The surface that the binder covered on its target, a DUF2188 domain-containing protein from Enterobacteriaceae, consisted of several β-strands and an adjoining proline-containing loop. The binder was a 92-residue minibinder that approached it mainly with strands of its own. Nothing here was measured experimentally: structures and effects on binding alike were predicted by computation.

Target sequence: MVQYNDGEKVSIQSDGWYGLDSLQKTADKACQQYGKSKAVYHHSANANPHLAPGTGVQNTIWKCEP

Starting binder: MIKKVKELIEKHLGEKVELLTDKKGNEKAVIGDSPYKWVRIEEYESKEGNMLVVEYANASKKGYKYAFDIIDASKSDKEILNAIKELLEKNQ

Folding the sequences together gives this model.
Amino acid sequence: MVQYNDGEKVSIQSDGWYGLDSLQKTADKACQQYGKSKAVYHHSANANPHLAPGTGVQNTIWKCEP
Amino acid sequence: MIKKVKELIEKHLGEKVELLTDKKGNEKAVIGDSPYKWVRIEEYESKEGNMLVVEYANASKKGYKYAFDIIDASKSDKEILNAIKELLEKNQ
């Protein structure tokens, strides 16, 4: 689920199963809505900051390229 | 840098900030002890330099609200604090 998109940066929440390849297409489309070419993966972090790293739902952060 | 951000927030915004360190030694600053309402600040290296990523989440009966910003870590303390303050105020 795309939870933030301003055409420069995008956040996509992956609900416990996150294949970056599958998210890449979603992130690219988000950037393309603002006339950008593609998204570049930056990092992931737990959607719940109090859980052990890498567990549960992940927030994935992407930066748009022109 | 995260220790400095914790001190700035506690001194100037009056929020209690917890420092968390993962197994790799990465520090994070977290406001809020609930999985439903929190702020997280982390430092990440990018090709343009070190960046601070600030995330806000609030899950309530009215819905889920999420916002984030990426702040150049080379900015002044005042600029960093103001960016964090603005994110928090906009989403309160």
């Amino acid at each position: 689920m795309v939870q933030y998109n301003d055409g420069e940066k995008v956040s996509i929440q992956s609900d416990g199963w996150y294949g970056l390849d599958s998210l890449q297409k979603t992130a690219d489309k988000a950037c393309q809505q603002y006339g950008k070419s593609k998204a570049v993966y930056h990092h992931s972090a737990n959607a719940n900051p109090h859980l052990a790293p890498g567990t549960g739902v992940q927030n994935t952060i992407w930066k748009c390229e022109p | 840098m995260i220790k400095k951000v914790k001190e700035l927030i506690e001194k100037h915004l009056g929020e209690k900030v917890e420092l968390l360190t993962d197994k790799k030694g990465n520090e994070k600053a977290v406001i809020g002890d609930s999985p439903y309402k929190w702020v997280r600040i982390e430092e990440y290296e990018s090709k343009e330099g070190n960046m601070l990523v600030v995330e806000y989440a609030n899950a309530s009966k009215k819905g889920y609200k999420y916002a984030f910003d990426i702040i150049d870590a080379s900015k002044s303390d005042k600029e960093i604090l103001n960016a964090i303050k603005e994110l928090l105020e906009k989403n309160q």

On the binder's fifth strand, Y66 and F68 lay against a patch around the target's Y4 and S11. On the fourth, E55 hydrogen-bonded to target N59, and on the third, Y44 rested against target H42 and H43. Binder residues V30, W38 and R40 gathered around P49 in the target's loop. Each variant was made from, and compared with, the best design so far, called the template.

The first variant, E55→D with Y66→W, was predicted to be strongly deleterious. It could not be placed reliably on the target, so its contacts were unknown. Aspartate is one carbon shorter than glutamate and may have fallen short of target N59, while tryptophan is bulkier than tyrosine and lacks the hydroxyl suited to bonding with target S11.

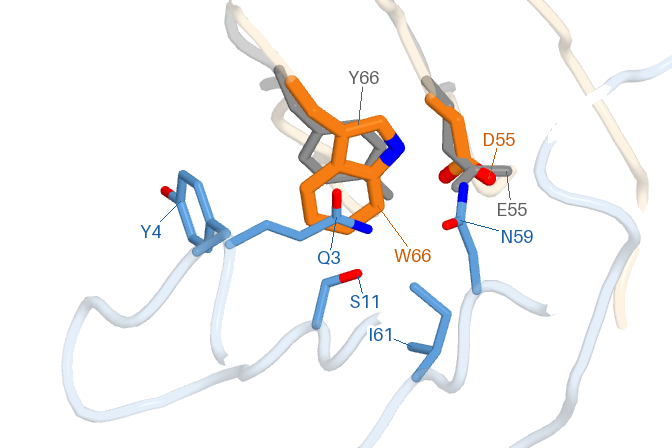
Y66→W and E55→D, overlaid on the template's pose near target Q3, Y4, S11 and N59, with old side chains gray, new ones orange and target residues blue. Throughout, dashed lines are the polar contacts of just the one model drawn; the text goes by what most predictions agree on, which may be fewer bonds.

Predicted affinity decreased with I31→L and W38→Y. In the template, I31 on the second strand had no lasting contact with the target, whereas W38 on the third leaned on target P49. Proline packs well against aromatic faces, so a smaller ring might have served less well, but the modelled complex was too uncertain to tell.

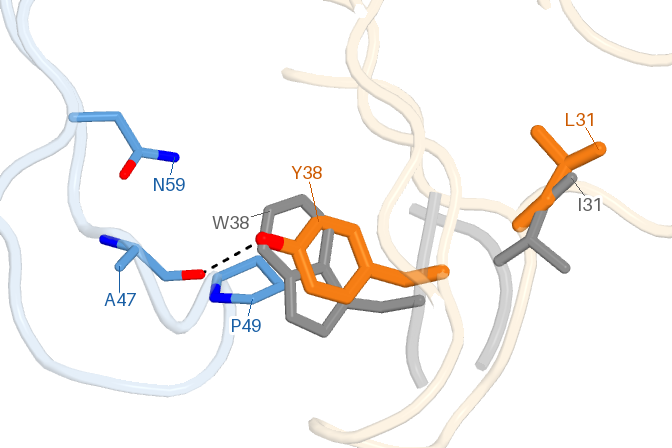
W38→Y and I31→L, with target A47, P49 and N59.

The pair E45→R and K47→A was predicted to be neutral. Position 45, on the third strand, engaged the target with neither side chain, and the loop residue K47 gave up only a glancing contact with target E65. Binder Y64 added packing against target Q3 without evident benefit, and the template was kept.

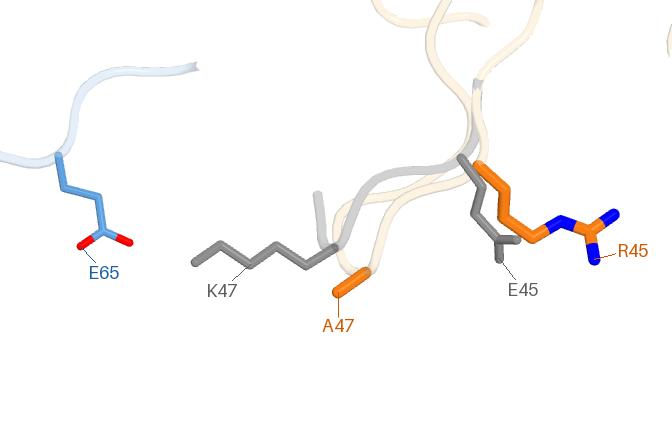
K47→A and E45→R, with target E65.

Combining K47→V with F68→Y was predicted to diminish binding sharply. No dependable arrangement of the complex emerged. F68 had been nestled among target Y4, K9, V10, S11 and I61, where an added hydroxyl might have been crowded, or stripped of water without finding a partner.

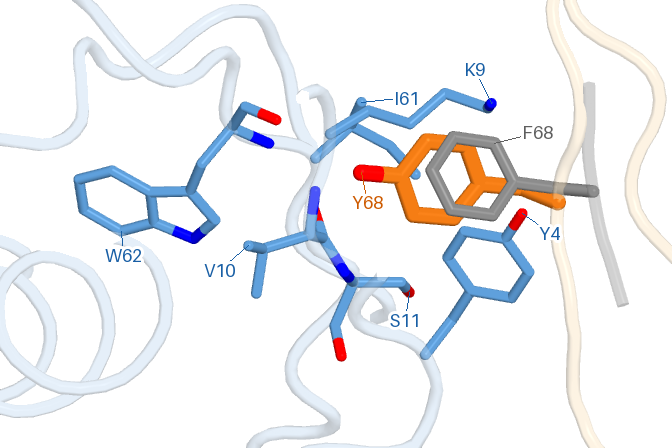
F68→Y, overlaid on the template's pose among target Y4, K9, V10, S11 and I61.

With M51→K and A67→S, predicted affinity increased greatly. On the fifth strand, S67 packed against target Y4, which alanine had only grazed. Binder E42 and Y44 gained hydrogen bonds to target H43 and H42, respectively, while binder V53 eased away from H43 and binder I70 shifted from target K9 to I61. On the fourth strand, K51 replaced an uninvolved methionine and brought its positive charge near target K63, ordinarily a liability. The new contacts may have outweighed that repulsion, although neither mutation could be credited alone. This variant became the template.

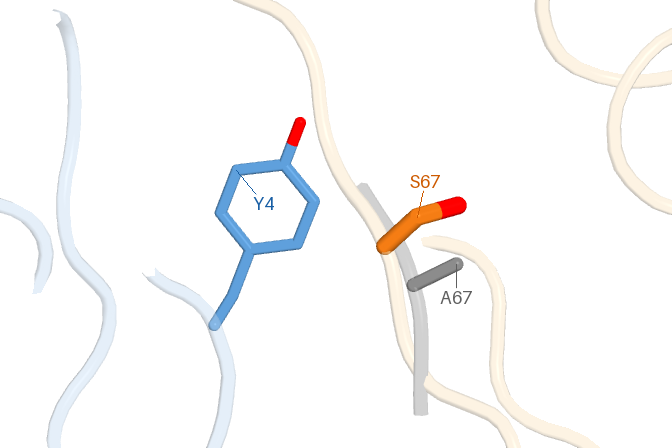
A67→S beside target Y4.

The variant carrying R40→W and F68→W was expected to be a weaker binder. On the third strand, W40 still touched target P49 but lost arginine's hydrogen bond to the backbone of target N46. W68 made a backbone hydrogen bond to target K9, yet packed only against K9 and I61, suggesting that the larger ring fitted the patch poorly. The salt bridge from binder E48 to target K63 also disappeared.

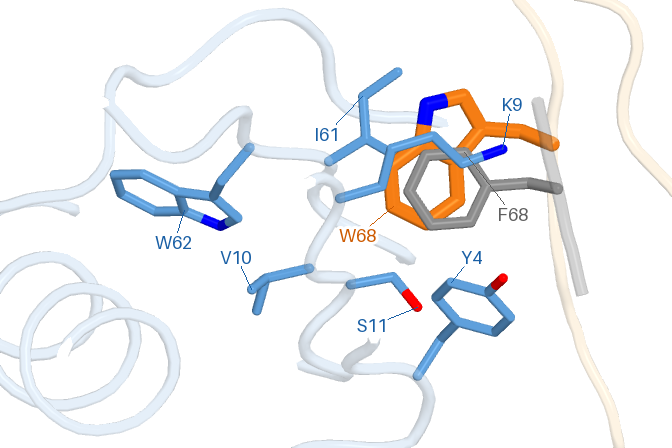
F68→W among target Y4, K9, V10, S11 and I61.

Together, E55→M and Y66→R were predicted to be highly deleterious. Methionine exchanged the hydrogen bond to target N59 for a nonpolar contact with target A45. Arginine retained target Q3 but left Y4 and S11, and binder Y64 lost its hydrogen bond to Q3. Flexible side chains apparently made poor substitutes for a hydrogen-bonding carboxylate and a flat ring.

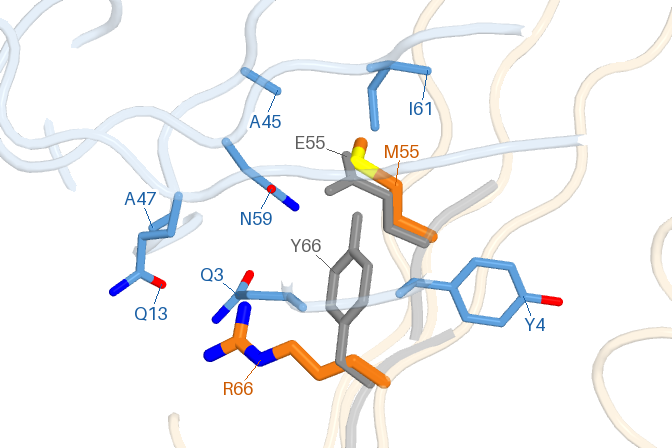
Y66→R and E55→M, with target Q3, Y4, A45 and N59.

A large decrease in predicted affinity followed Y66→L with F68→Y. The binder's position was left unresolved. Both rings covering the target's Y4 and S11 had been altered, one replaced by a smaller aliphatic group and the other made more polar, and either change could have spoiled the fit.

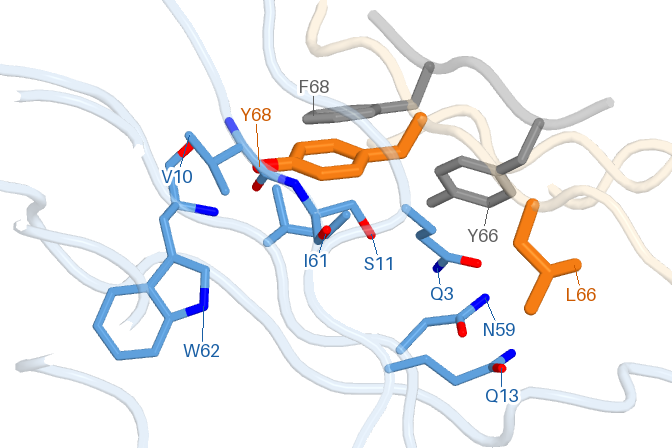
F68→Y and Y66→L, overlaid on the template's pose near target Q3, V10, S11 and I61.

The mutations V30→T and Y44→F were predicted to diminish binding greatly. T30, on the second strand, packed against target P49 as valine had. F44 stayed against target H42 and H43 but, lacking the hydroxyl, lost the hydrogen bond to H42. That bond offered a plausible explanation, although binder I70 also parted from target I61 and the threonine could not be excluded.

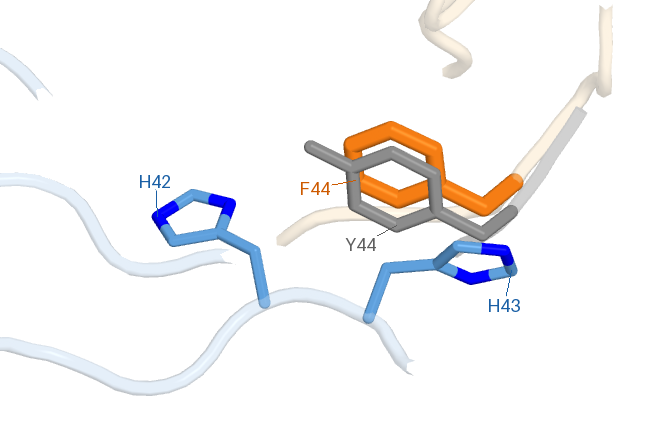
Y44→F beside target H42 and H43.

Introducing L20→F and W38→Y gave what was expected to be a much weaker binder. L20, on the first strand, had just brushed target P49, against which W38 packed. The new contacts could not be established, but W38→Y had now appeared in two unfavorable variants, hinting that tyrosine was a poor replacement beside this loop.

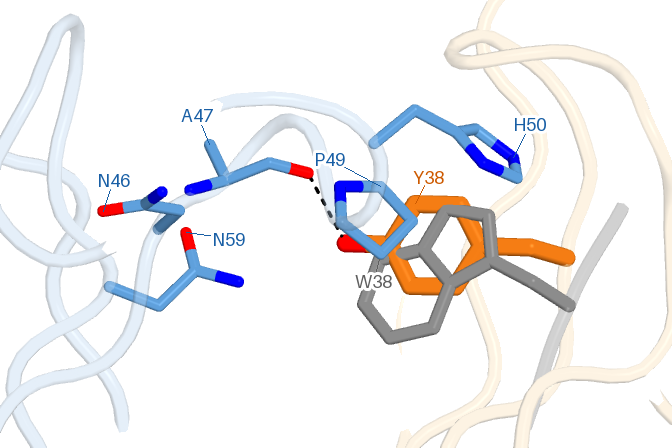
W38→Y near target N46, A47, P49 and H50.

Predicted affinity was essentially unchanged by D33→S with V54→A. In a binder loop, S33 formed a backbone hydrogen bond to target H50, which aspartate had scarcely reached. Such a bond may gain little over bonding to water. Position 54, on the fourth strand, remained out of steady contact, and the template stayed as it was.

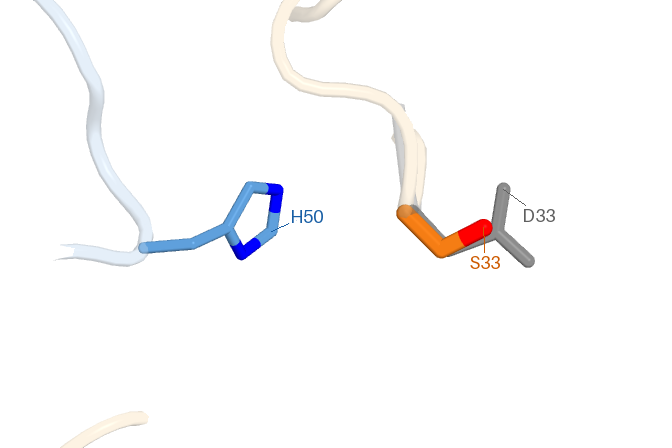
D33→S beside target H50.

The combination of R40→N and E48→H was predicted to be neutral. N40 kept the packing on target P49 without the hydrogen bond to target N46, and H48, in a loop, gave up the salt bridge to target K63. Binder K51 also ceased to lie near K63, so either the lost interactions were worth little or relief of that repulsion offset them. Neither mutation was retained.

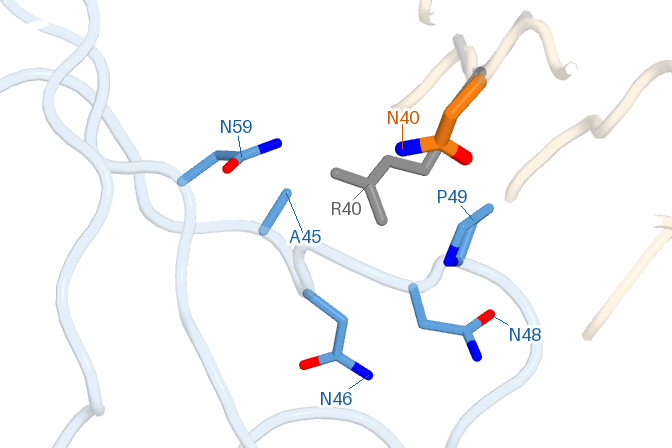
R40→N near target N46, N48 and P49.

Pairing L20→F with E55→F was predicted to be deleterious. F20 made no persistent contact, while F55 packed against target A45 and I61 in place of bonding to N59. Binder Y66 picked up a hydrogen bond to N59, but binder G32 lost its backbone bond to target H50. The extra hydrophobic contact seemingly did not repay these polar losses.

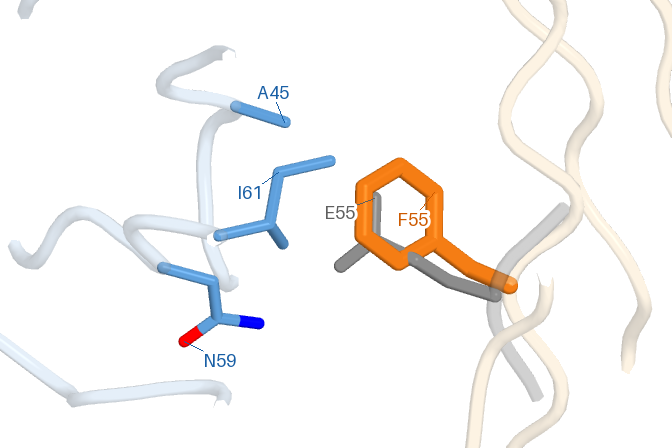
E55→F with target A45, N59 and I61.

For E45→R with Y66→Q, predicted affinity decreased steeply. The complex could not be modelled with assurance. Because E45→R had earlier belonged to a neutral variant, suspicion fell on the glutamine, which can form hydrogen bonds but has no ring to spread across target Q3, Y4 and S11.

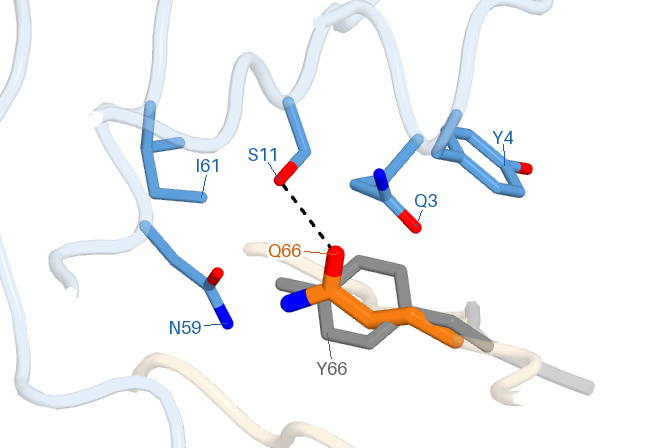
Y66→Q near target Q3, Y4 and S11.

The variant with D33→L and F68→Y was expected to be a far weaker binder. D33 had been marginal to the interface, at target H50, whereas F68 had been central. Like the other variants containing F68→Y, this one had no well-defined binding mode, which pointed to the added hydroxyl even though it was never tested alone.

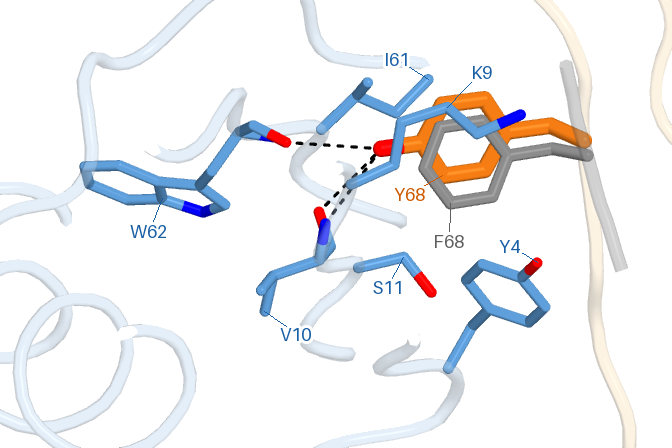
F68→Y among target Y4, K9, V10, S11 and I61.

Applying E42→Q and V53→N was predicted to diminish binding. On the third strand, Q42 lay against target H43 without the former hydrogen bond; a neutral amide is generally a weaker acceptor than a carboxylate. On the fourth, N53 brought a polar group against the hydrophobic target I61, which valine had only skimmed. Either could have accounted for the result.

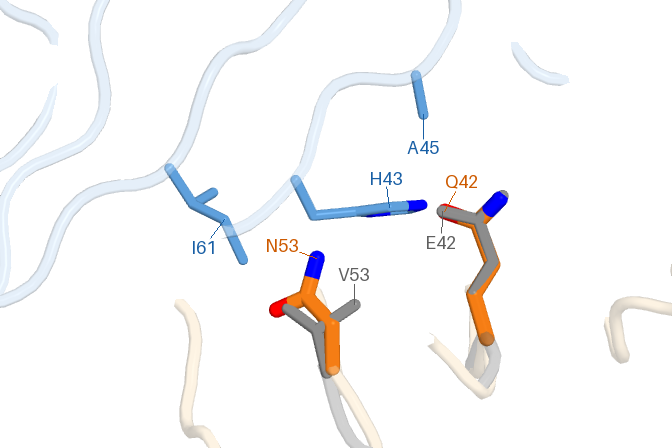
E42→Q and V53→N, with target H43, A45 and I61.

The pair V30→Q and V54→A was predicted to boost binding. Q30 touched target P49 more lightly than valine had, and A54 stayed outside the interface. Contacts along the target's loop were rearranged: binder L20 settled against P49, binder K24 reached P53, and binder R40 added a hydrogen bond to the backbone of A47. Meanwhile, binder G32 and W38 lost their respective contacts with H50 and P49, and binder K51 no longer lay near target K63. The earlier neutral variant containing V54→A made the glutamine the likelier cause, perhaps acting indirectly. Both mutations entered the template.

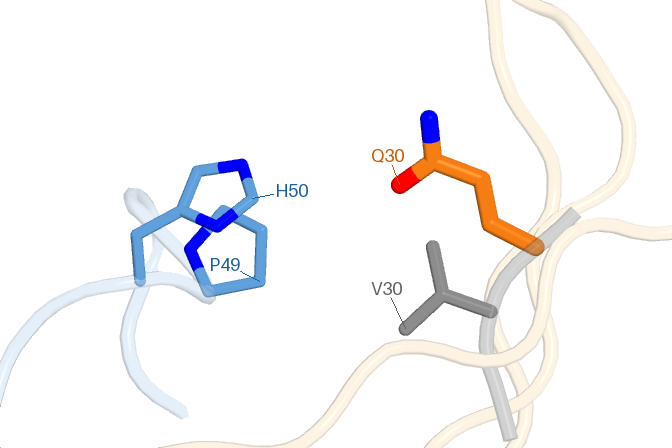
V30→Q near target P49 and H50.

The mutations E55→T and F68→H were predicted to be severely deleterious. No trustworthy placement was obtained. Threonine was probably too short to reach target N59, and histidine offered a smaller, more polar ring to the patch around target V10 and I61.

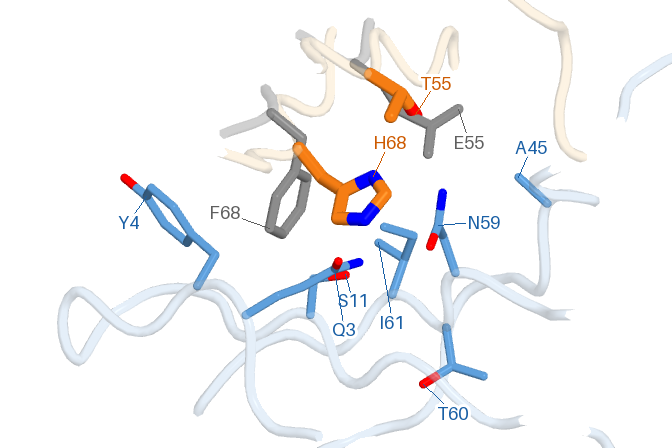
F68→H and E55→T, overlaid on the template's pose near target Y4, S11, N59 and I61.

The best design overall carried V30→Q, M51→K, V54→A and A67→S. It was expected to be a much stronger binder than the starting design, and its interface was modelled with confidence.

Final binder: MIKKVKELIEKHLGEKVELLTDKKGNEKAQIGDSPYKWVRIEEYESKEGNKLVAEYANASKKGYKYSFDIIDASKSDKEILNAIKELLEKNQ

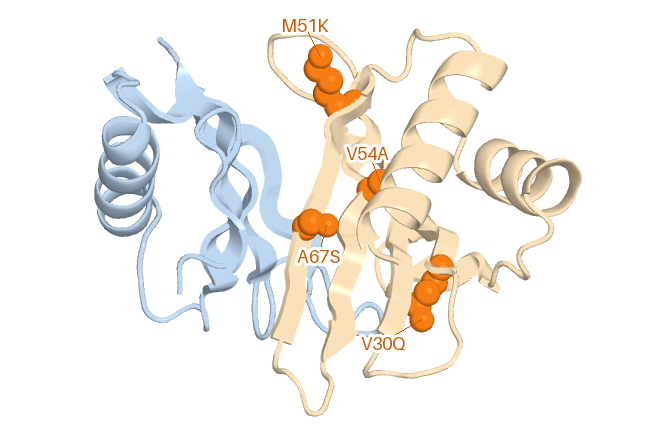
The final complex, with the target pale blue, the binder pale orange and side chains that differ from the start as orange spheres.

The predictions favored a binder that covered the target's strands with aromatic rings and flanked them with hydrogen bonds. Phenylalanine was preferred at binder position 68, against target Y4, K9, V10, S11 and I61, and tyrosine at 66, against target Q3 and S11. The preferred polar partners were binder E55 for target N59, and binder E42 and Y44 for target H43 and H42. In the binder, S67 with K51, and Q30 with A54, were favored as pairs, while changes at 45, 47 and 48 could be tolerated. Since mutations always came two at a time, preferences at single positions remained inferences. Within that limit, the predictions argued against a larger or more polar ring at 68, any tested replacement at 55 or 66, tyrosine at 38, and loss of the hydrogen bonds to target H42 and H43.